# Editing a minibinder against branched-chain-amino-acid aminotransferase

Target, branched-chain-amino-acid aminotransferase: MATMDKVFSGYNERKVILDKKDNPFADGVAFIDGELVPLANARIPLLDEGFLHSDLTYDVPSVWDGRFFRLDDHFNRLEASCIKMRLKIPLPREEVKRTLLEMLAKSGIRDAFVELIVTRGMKGVRGNKPEDLLNNTLYLIVMP

Starting binder: ELTKEELLEGKSILKARLRYLEEQMEKTPESDQETYEFYFDTYMFLRRVLDFVKIELKAIEEAEQ

Predicted structure:
Amino acid sequence: MATMDKVFSGYNERKVILDKKDNPFADGVAFIDGELVPLANARIPLLDEGFLHSDLTYDVPSVWDGRFFRLDDHFNRLEASCIKMRLKIPLPREEVKRTLLEMLAKSGIRDAFVELIVTRGMKGVRGNKPEDLLNNTLYLIVMP
Amino acid sequence: ELTKEELLEGKSILKARLRYLEEQMEKTPESDQETYEFYFDTYMFLRRVLDFVKIELKAIEEAEQ
């Protein structure tokens, strides 16, 4: 309790200084290569087969007042599409959900469209080894 | 002035509380959006406090090098 009082007091002191800075995530967030980046700075490799040959599938849940609308239905549909294309979502569903919450919190966006994108992954590593299924790529986007 | 030990303790406490809030949001029925928004707003606030703690810890670790 005493520790948290000091933590909150420290946060409040720095909040005044930090509020003078723009939030770089305010206009959108992307999850790429395990990192959260501002949407304006998001880049993918040209040799990702999702871009190069449209070898991807995706689904677009929505967020209203901070709550995901039918999120499990969207995951079920995405997983079904992945099965048909012999793709796998490379993270557990609960971890993806947690990442999406972090993206909302970091941005402050409360009403959003979310892109759940699974691609085949990078050209030149796939096509001749069973490990290519294990190298599928997940991109997440949260945008107002 | 926060010490490294206090920041590490605060980080641990905040992570546990954020996990609790995630569980409460998942358990809040769709018919009770008001309760969901309370947990979500609290989650957003504590996530920002956690980010502050992480920034302060990074600064201390860099000064130790």
């Amino acid at each position: 309790m005493a520790t948290m009082d000091k933590v909150f007091s420290g946060y409040n002191e720095r909040k005044v200084i930090l509020d003078k800075k723009d939030n770089p995530f305010a206009d959108g967030v992307a999850f790429i290569d395990g990192e959260l980046v501002p949407l304006a700075n998001a880049r993918i490799p040209l040799l990702d087969e999702g871009f190069l040959h449209s070898d991807l599938t995706y689904d677009v849940p929505s967020v209203w007042d901070g709550r995901f609308f039918r999120l499990d239905d969207h995951f079920n549909r995405l997983e079904a599409s992945c099965i048909k294309m012999r793709l796998k979502i490379p993270l557990p569903r609960e971890e993806v959900k947690r990442t999406l919450l972090e993206m909302l919190a970091k941005s402050g966006i409360r009403d959003a469209f979310v892109e759940l994108i699974v691609t085949r992954g990078m050209k030149g590593v796939r096509g001749n080894k069973p490990e290519d299924l294990l190298n599928n790529t997940l991109y997440l986007i949260v945008m107002p | 002035e926060l010490t490294k030990e206090e920041l590490l303790e605060g980080k641990s406490i905040l992570k546990a509380r954020l996990r609790y809030l995630e569980e409460q949001m998942e358990k809040t029925p769709e018919s009770d959006q008001e309760t969901y928004e309370f947990y979500f707003d609290t989650y957003m606030f504590l996530r920002r406090v956690l980010d502050f703690v992480k920034i302060e810890l990074k600064a201390i670790e860099e000064a130790e090098q």

All structures and binding effects described here are inferred by computation, not observed in experiments.

## Tyr36 to Thr

True or false: changing the binder's Tyr36 to Thr would outperform the current lead, for now the starting design.

False, it is predicted to bind far worse. Tyr36, in the second helix, rests against the target's Gly66 and Arg67 and hydrogen-bonds to the Gly66 backbone. Thr is probably too short to reach that loop, and the variant cannot be placed reliably on the target.

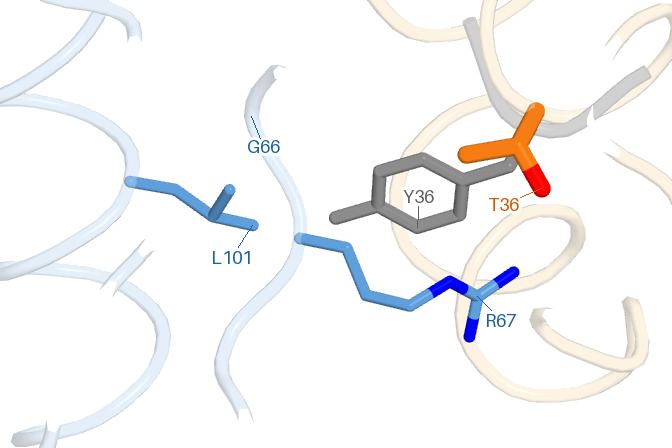
Tyr36 to Thr, overlaid on the earlier pose near target Gly66, Arg67 and Leu101, with the old side chain gray, the new one orange and target residues blue. In every panel, a dashed line is a polar contact in that particular model; the text goes by what most predictions agree on, which may be fewer bonds.

## Glu9 to Leu

Does the Glu9 to Leu variant bind more tightly than the current lead?

No, predicted binding is much weaker. Glu9, in the first helix, touches the target's Thr3 and hydrogen-bonds to it. A Leu side chain cannot make that bond, which may be why no dependable binding pose emerges.

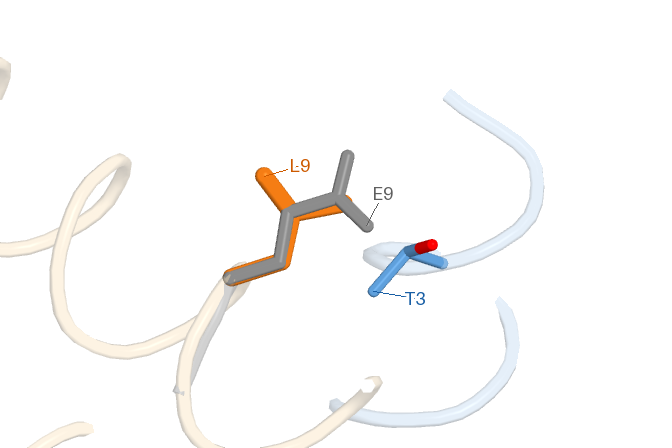
Glu9 to Leu, overlaid on the earlier pose beside target Thr3.

## Glu37 to Lys

Is binding lower or higher after Glu37 to Lys?

Higher, by prediction. Glu37, in the second helix, sits near the target's likewise negative Asp65, and Lys turns that repulsion into a salt bridge. This seems to outweigh its closeness to the target's positive Arg110 and a lost contact between binder Glu6 and target Thr3. The variant becomes the current lead.

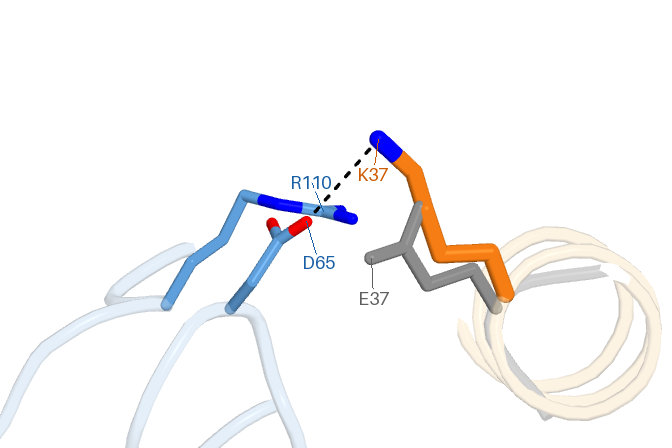
Glu37 to Lys, with target Asp65 and Arg110.

## Pro29 to Tyr

Is the Pro29 to Tyr variant worth pursuing for binding?

No, it is expected to bind far worse. Pro29 lies in the loop between the binder's helices, where its backbone hydrogen-bonds to the target's Arg67. With Tyr, the modelled placement becomes uncertain. Proline's rigid ring may hold the loop in a shape that presents this backbone to the target.

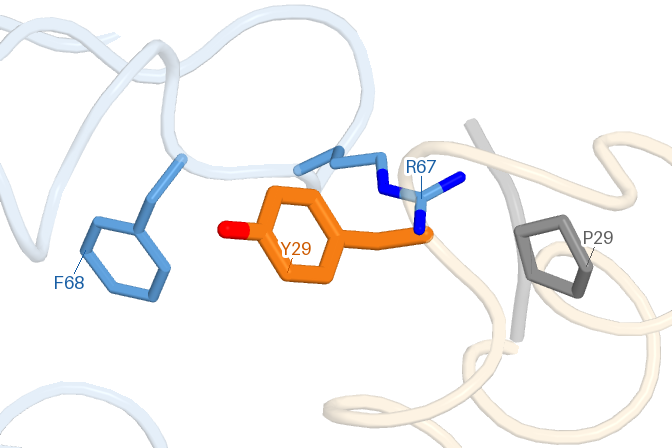
Pro29 to Tyr, overlaid on the earlier pose near target Arg67 and Phe68.

## Glu56 to Ala

Is the design a worse binder after Glu56 to Ala?

Yes, far worse in the prediction. In the current lead, Glu56, late in the second helix, forms a salt bridge with the target's Arg14. Ala has neither the charge nor the reach for it, and no convincing pose is found. The bridge may help secure this end of the helix.

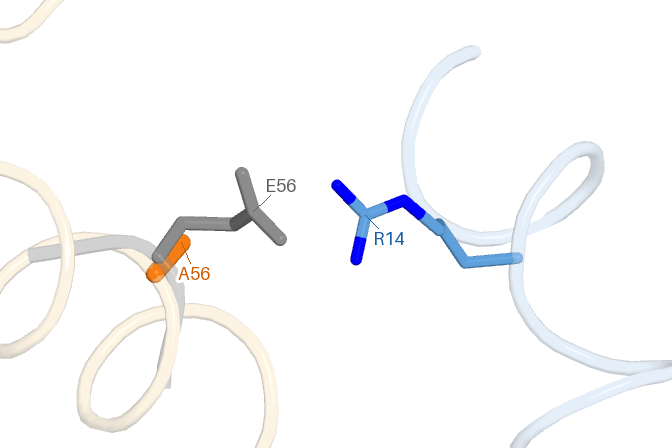
Glu56 to Ala, overlaid on the earlier pose beside target Arg14.

## Phe40 to Val

True or false: the Phe40 to Val variant would outperform the current lead.

False, its computed binding is much poorer. From the second helix, Phe40 nestles among the target's Gly66, Leu101, Leu104 and Arg110. Val is hydrophobic too, but probably too small to fill this space, and the variant has no trustworthy pose.

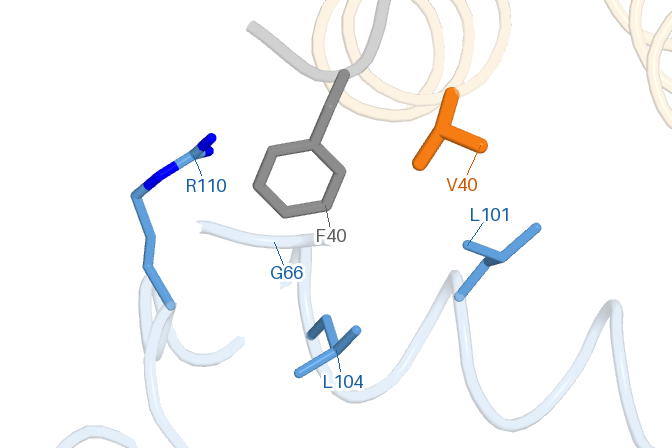
Phe40 to Val, with target Gly66, Leu101, Leu104 and Arg110.

## Asp51 to Lys

Does the Asp51 to Lys variant hold the target more tightly?

No, it is predicted to bind far more weakly. Asp51, in the second helix, only grazes the target's Lys106 in the current lead, though they form a salt bridge in the starting design. Lys would bring positive charge toward positive charge, a plausible reason why this variant cannot be positioned with confidence.

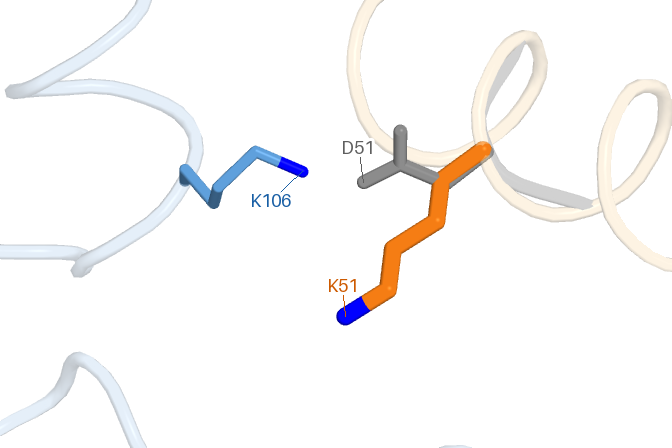
Asp51 to Lys, overlaid on the earlier pose beside target Lys106.

## Arg47 to Gln

Is binding lower or higher after Arg47 to Gln?

Neither, the prediction is essentially the same. Arg47, in the second helix, lies against the target's Glu102 and Ala105 and forms a salt bridge with Glu102. Gln keeps only the Ala105 contact, and binder Glu22 also slips off target Leu101. The bridge apparently adds little. The current lead keeps Arg47.

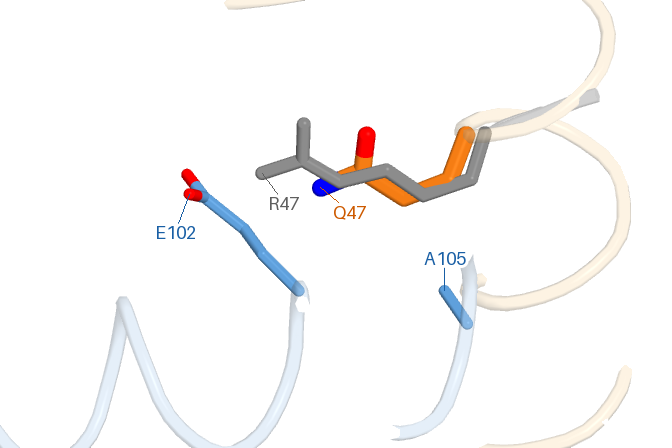
Arg47 to Gln, with target Glu102 and Ala105.

## Ile13 to Glu

Is the Ile13 to Glu variant worth pursuing?

Yes, it is predicted to bind better. Ile13, in the first helix, touches the target's Met1 and Met4, whereas Glu touches only Met4. Elsewhere, binder Glu6 regains target Thr3, while binder Glu22 loses target Leu101. These contacts do not clearly explain the gain. Glu13 joins Lys37 in the current lead.

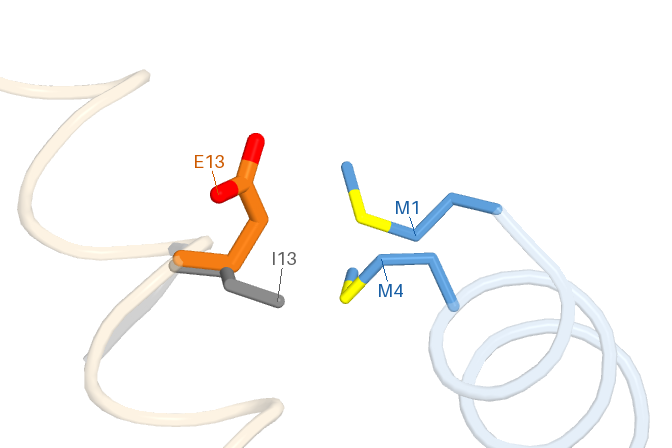
Ile13 to Glu, with target Met1 and Met4.

## Phe52 to Ser

Is the design a worse binder after Phe52 to Ser?

Yes, its modelled binding falls sharply. Phe52, in the second helix, covers Gly10, Tyr11 and Arg14 on a target helix. Ser trades this for a hydrogen bond to Arg14, which seems a poor substitute for a broad aromatic surface. Elsewhere, binder Arg17 meets target Met4, and binder Glu26 nears the similarly charged target Glu94.

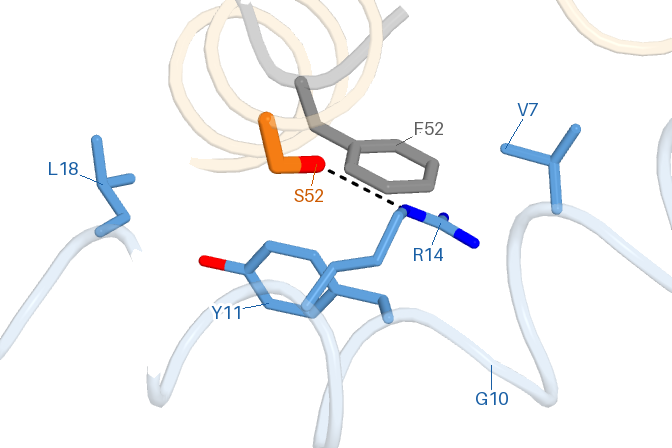
Phe52 to Ser, with target Val7, Gly10, Tyr11, Arg14 and Leu18.

## Phe40 to Tyr

True or false: the Phe40 to Tyr variant would outperform the current lead.

False, it is expected to fall far behind. Tyr keeps the contacts with the target's Gly66, Leu101 and Arg110 but loses Leu104, and binder Glu26 again approaches target Glu94. The added hydroxyl may be hard to accommodate beside the leucines. Taken with Val, this suggests a site particular about both size and polarity.

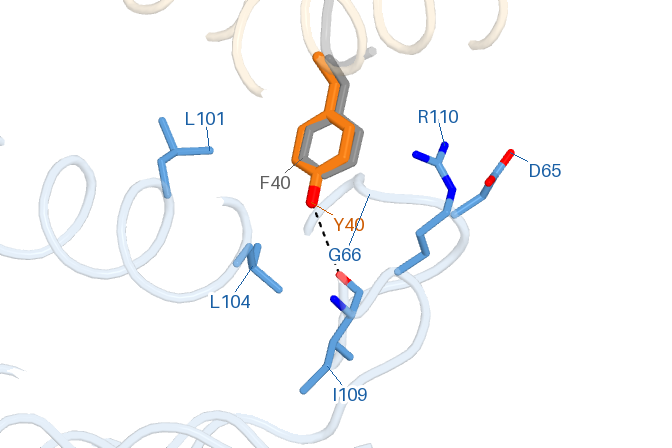
Phe40 to Tyr, with target Asp65, Gly66, Leu101, Leu104, Ile109 and Arg110.

## Gly10 to Asn

Does changing the binder's Gly10 to Asn give tighter binding?

No, computed binding is much weaker. This glycine, in the first helix, just brushes the target's Thr3, Met4 and Val7. With Asn, no reliable pose is obtained. The lack of a side chain may be what lets the binder's helix approach so closely.

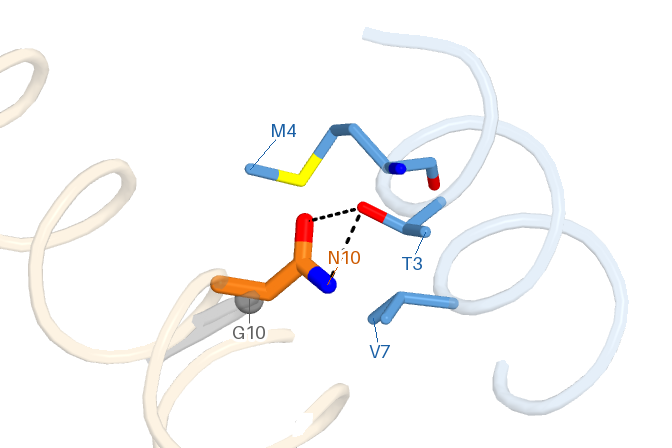
Binder Gly10 to Asn, with target Thr3, Met4 and Val7.

## Tyr36 to Glu

Is binding lower or higher after Tyr36 to Glu?

Much lower, according to the prediction. Glu might seem a good partner for the target's Arg67, but it has neither a ring to lay against Gly66 and Arg67 nor a hydroxyl to offer the Gly66 backbone. As with Thr, the pose is uncertain, suggesting that tyrosine's shape and hydrogen bond matter here.

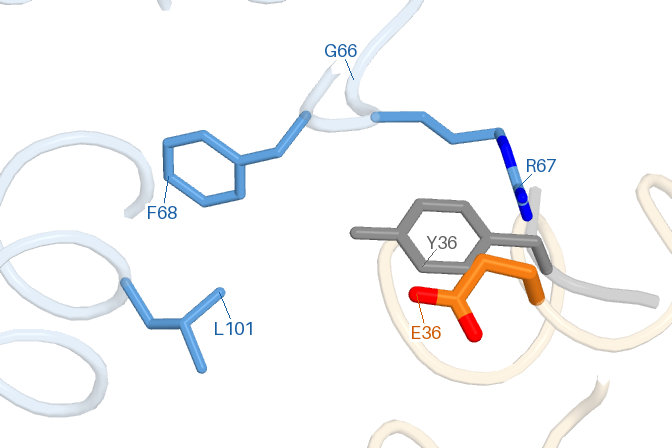
Tyr36 to Glu, with target Gly66, Arg67, Phe68 and Leu101.

## Tyr43 to Leu

Is the Tyr43 to Leu variant worth pursuing?

No, it is predicted to bind far worse. Tyr43, in the second helix, spans the target's Leu101 and Ala105, while Leu reaches only Ala105. Binder Phe40 also loses Leu101, binder Glu22 loses its salt bridge to target Arg98, and binder Glu26 nears target Glu94. The ring probably supports a whole cluster of contacts around Leu101.

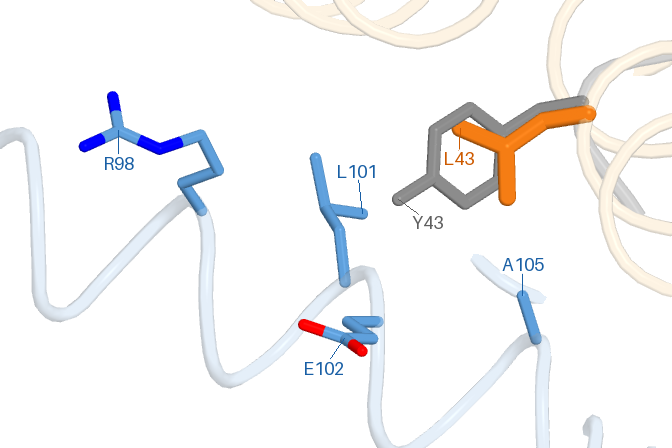
Tyr43 to Leu, with target Arg98, Leu101, Glu102 and Ala105.

## Glu6 to Met

Is the design a worse binder after Glu6 to Met?

Yes, the predicted loss is large. Glu6, in the first helix, lies against the target's Thr3 and Lys6 and forms a salt bridge with Lys6. Met still touches both but is uncharged, so the missing bridge is the likeliest cause.

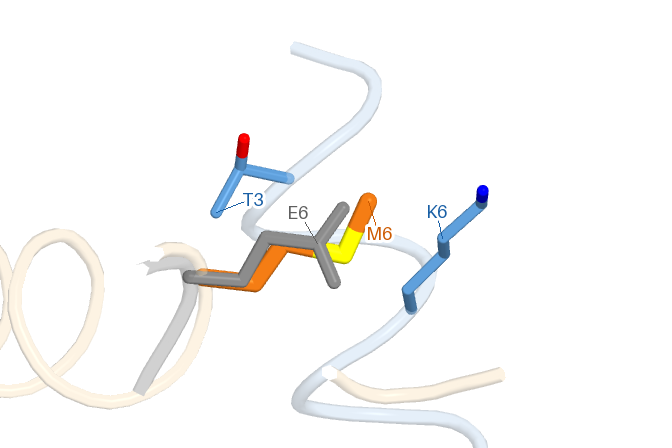
Glu6 to Met, with target Thr3 and Lys6.

## Glu1 to Arg

True or false: the Glu1 to Arg variant would outperform the current lead.

False, the two are predicted to roughly tie. At the binder's tip, Glu and Arg alike only skim the target's Lys6, so charge there seems unimportant. Binder Glu26 nears target Glu94 here too, so that approach alone is unlikely to explain the earlier losses. The edit is not kept.

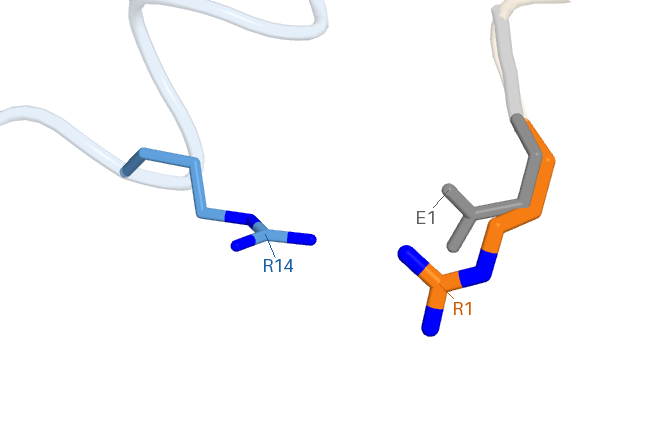
Glu1 to Arg, with target Arg14.

## Arg47 to Phe

Does the Arg47 to Phe variant bind more tightly than the current lead?

Yes, it is predicted to bind much more tightly. Phe gives up the salt bridge to the target's Glu102, as Gln did, but stays against Glu102 and Ala105 and extends to Lys106. A ring plausibly suits small Ala105 and the hydrocarbon stems of those charged neighbors.

Elsewhere, binder Arg19 settles against target Arg98, binder Glu22 regains target Leu101, and the backbone of binder Glu30 hydrogen-bonds to target Arg67. Phe47 is carried into the current lead.

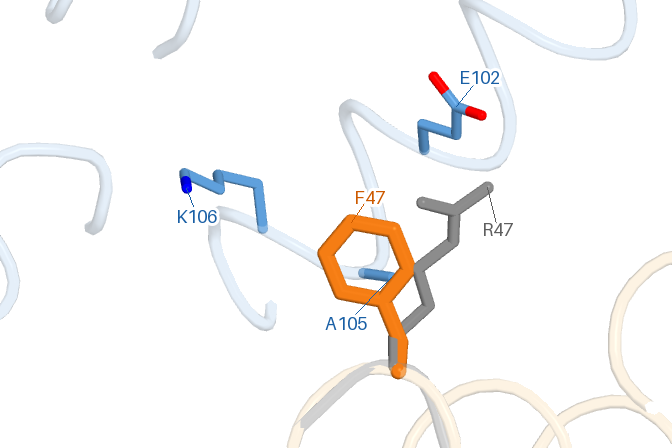
Arg47 to Phe, with target Glu102, Ala105 and Lys106.

## Gly10 to Leu

Is binding lower or higher after the binder's Gly10 changes to Leu?

Far lower, as modelled. Leu presses more fully against the target's Thr3, Met4 and Val7, and binder Lys37 recovers a salt bridge to target Asp65 that the current lead lacks. Yet the contacts that Arg19, Glu22 and Glu30 gained with Phe47 vanish. Since polar Asn and hydrophobic Leu both fare badly, added bulk probably pushes the binder out of position.

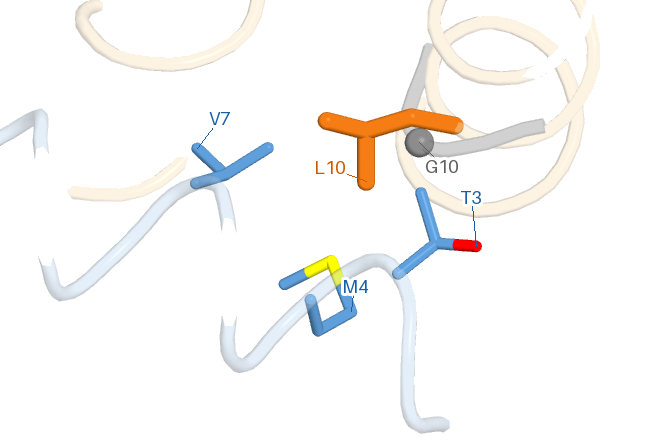
Binder Gly10 to Leu, with target Thr3, Met4 and Val7.

## The resulting design

The best design overall combines Glu37 to Lys, Ile13 to Glu and Arg47 to Phe. It is predicted to bind far better than the starting design, and its interface is modelled with confidence.

Final binder: ELTKEELLEGKSELKARLRYLEEQMEKTPESDQETYKFYFDTYMFLFRVLDFVKIELKAIEEAEQ

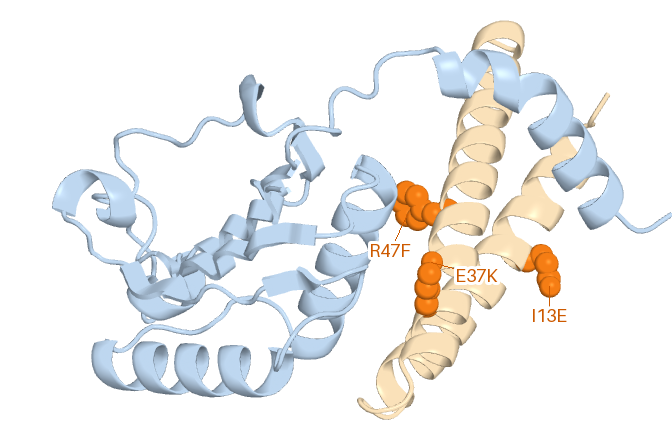
The whole final complex, with the target pale blue, the binder pale orange and the side chains that differ from the start as orange spheres.

## What this target wants from a binder

The predictions favor aromatic side chains along the binder's second helix: Tyr36 at the target's Gly66 and Arg67, Phe40 beside Leu101 and Leu104, Tyr43 over Leu101 and Ala105, Phe47 across Glu102, Ala105 and Lys106, and Phe52 against Gly10, Tyr11 and Arg14.

Around these, they favor acidic binder residues: Glu6 for target Lys6, Glu9 for Thr3, Asp51 for Lys106 and Glu56 for Arg14. Lys is preferred to Glu at binder position 37, near target Asp65, although its salt bridge is absent from the final model. Glu is preferred to Ile at position 13, for unclear reasons. The binder's Gly10 and Pro29 are best retained, probably for close approach and loop shape.

The predictions argue against replacing the rings with smaller side chains, adding a hydroxyl at position 40, adding bulk at position 10, or removing or reversing the charges at 6, 9, 51 and 56. Salt bridges need judging individually, since the one at position 47 appears dispensable and a ring is favored in its place.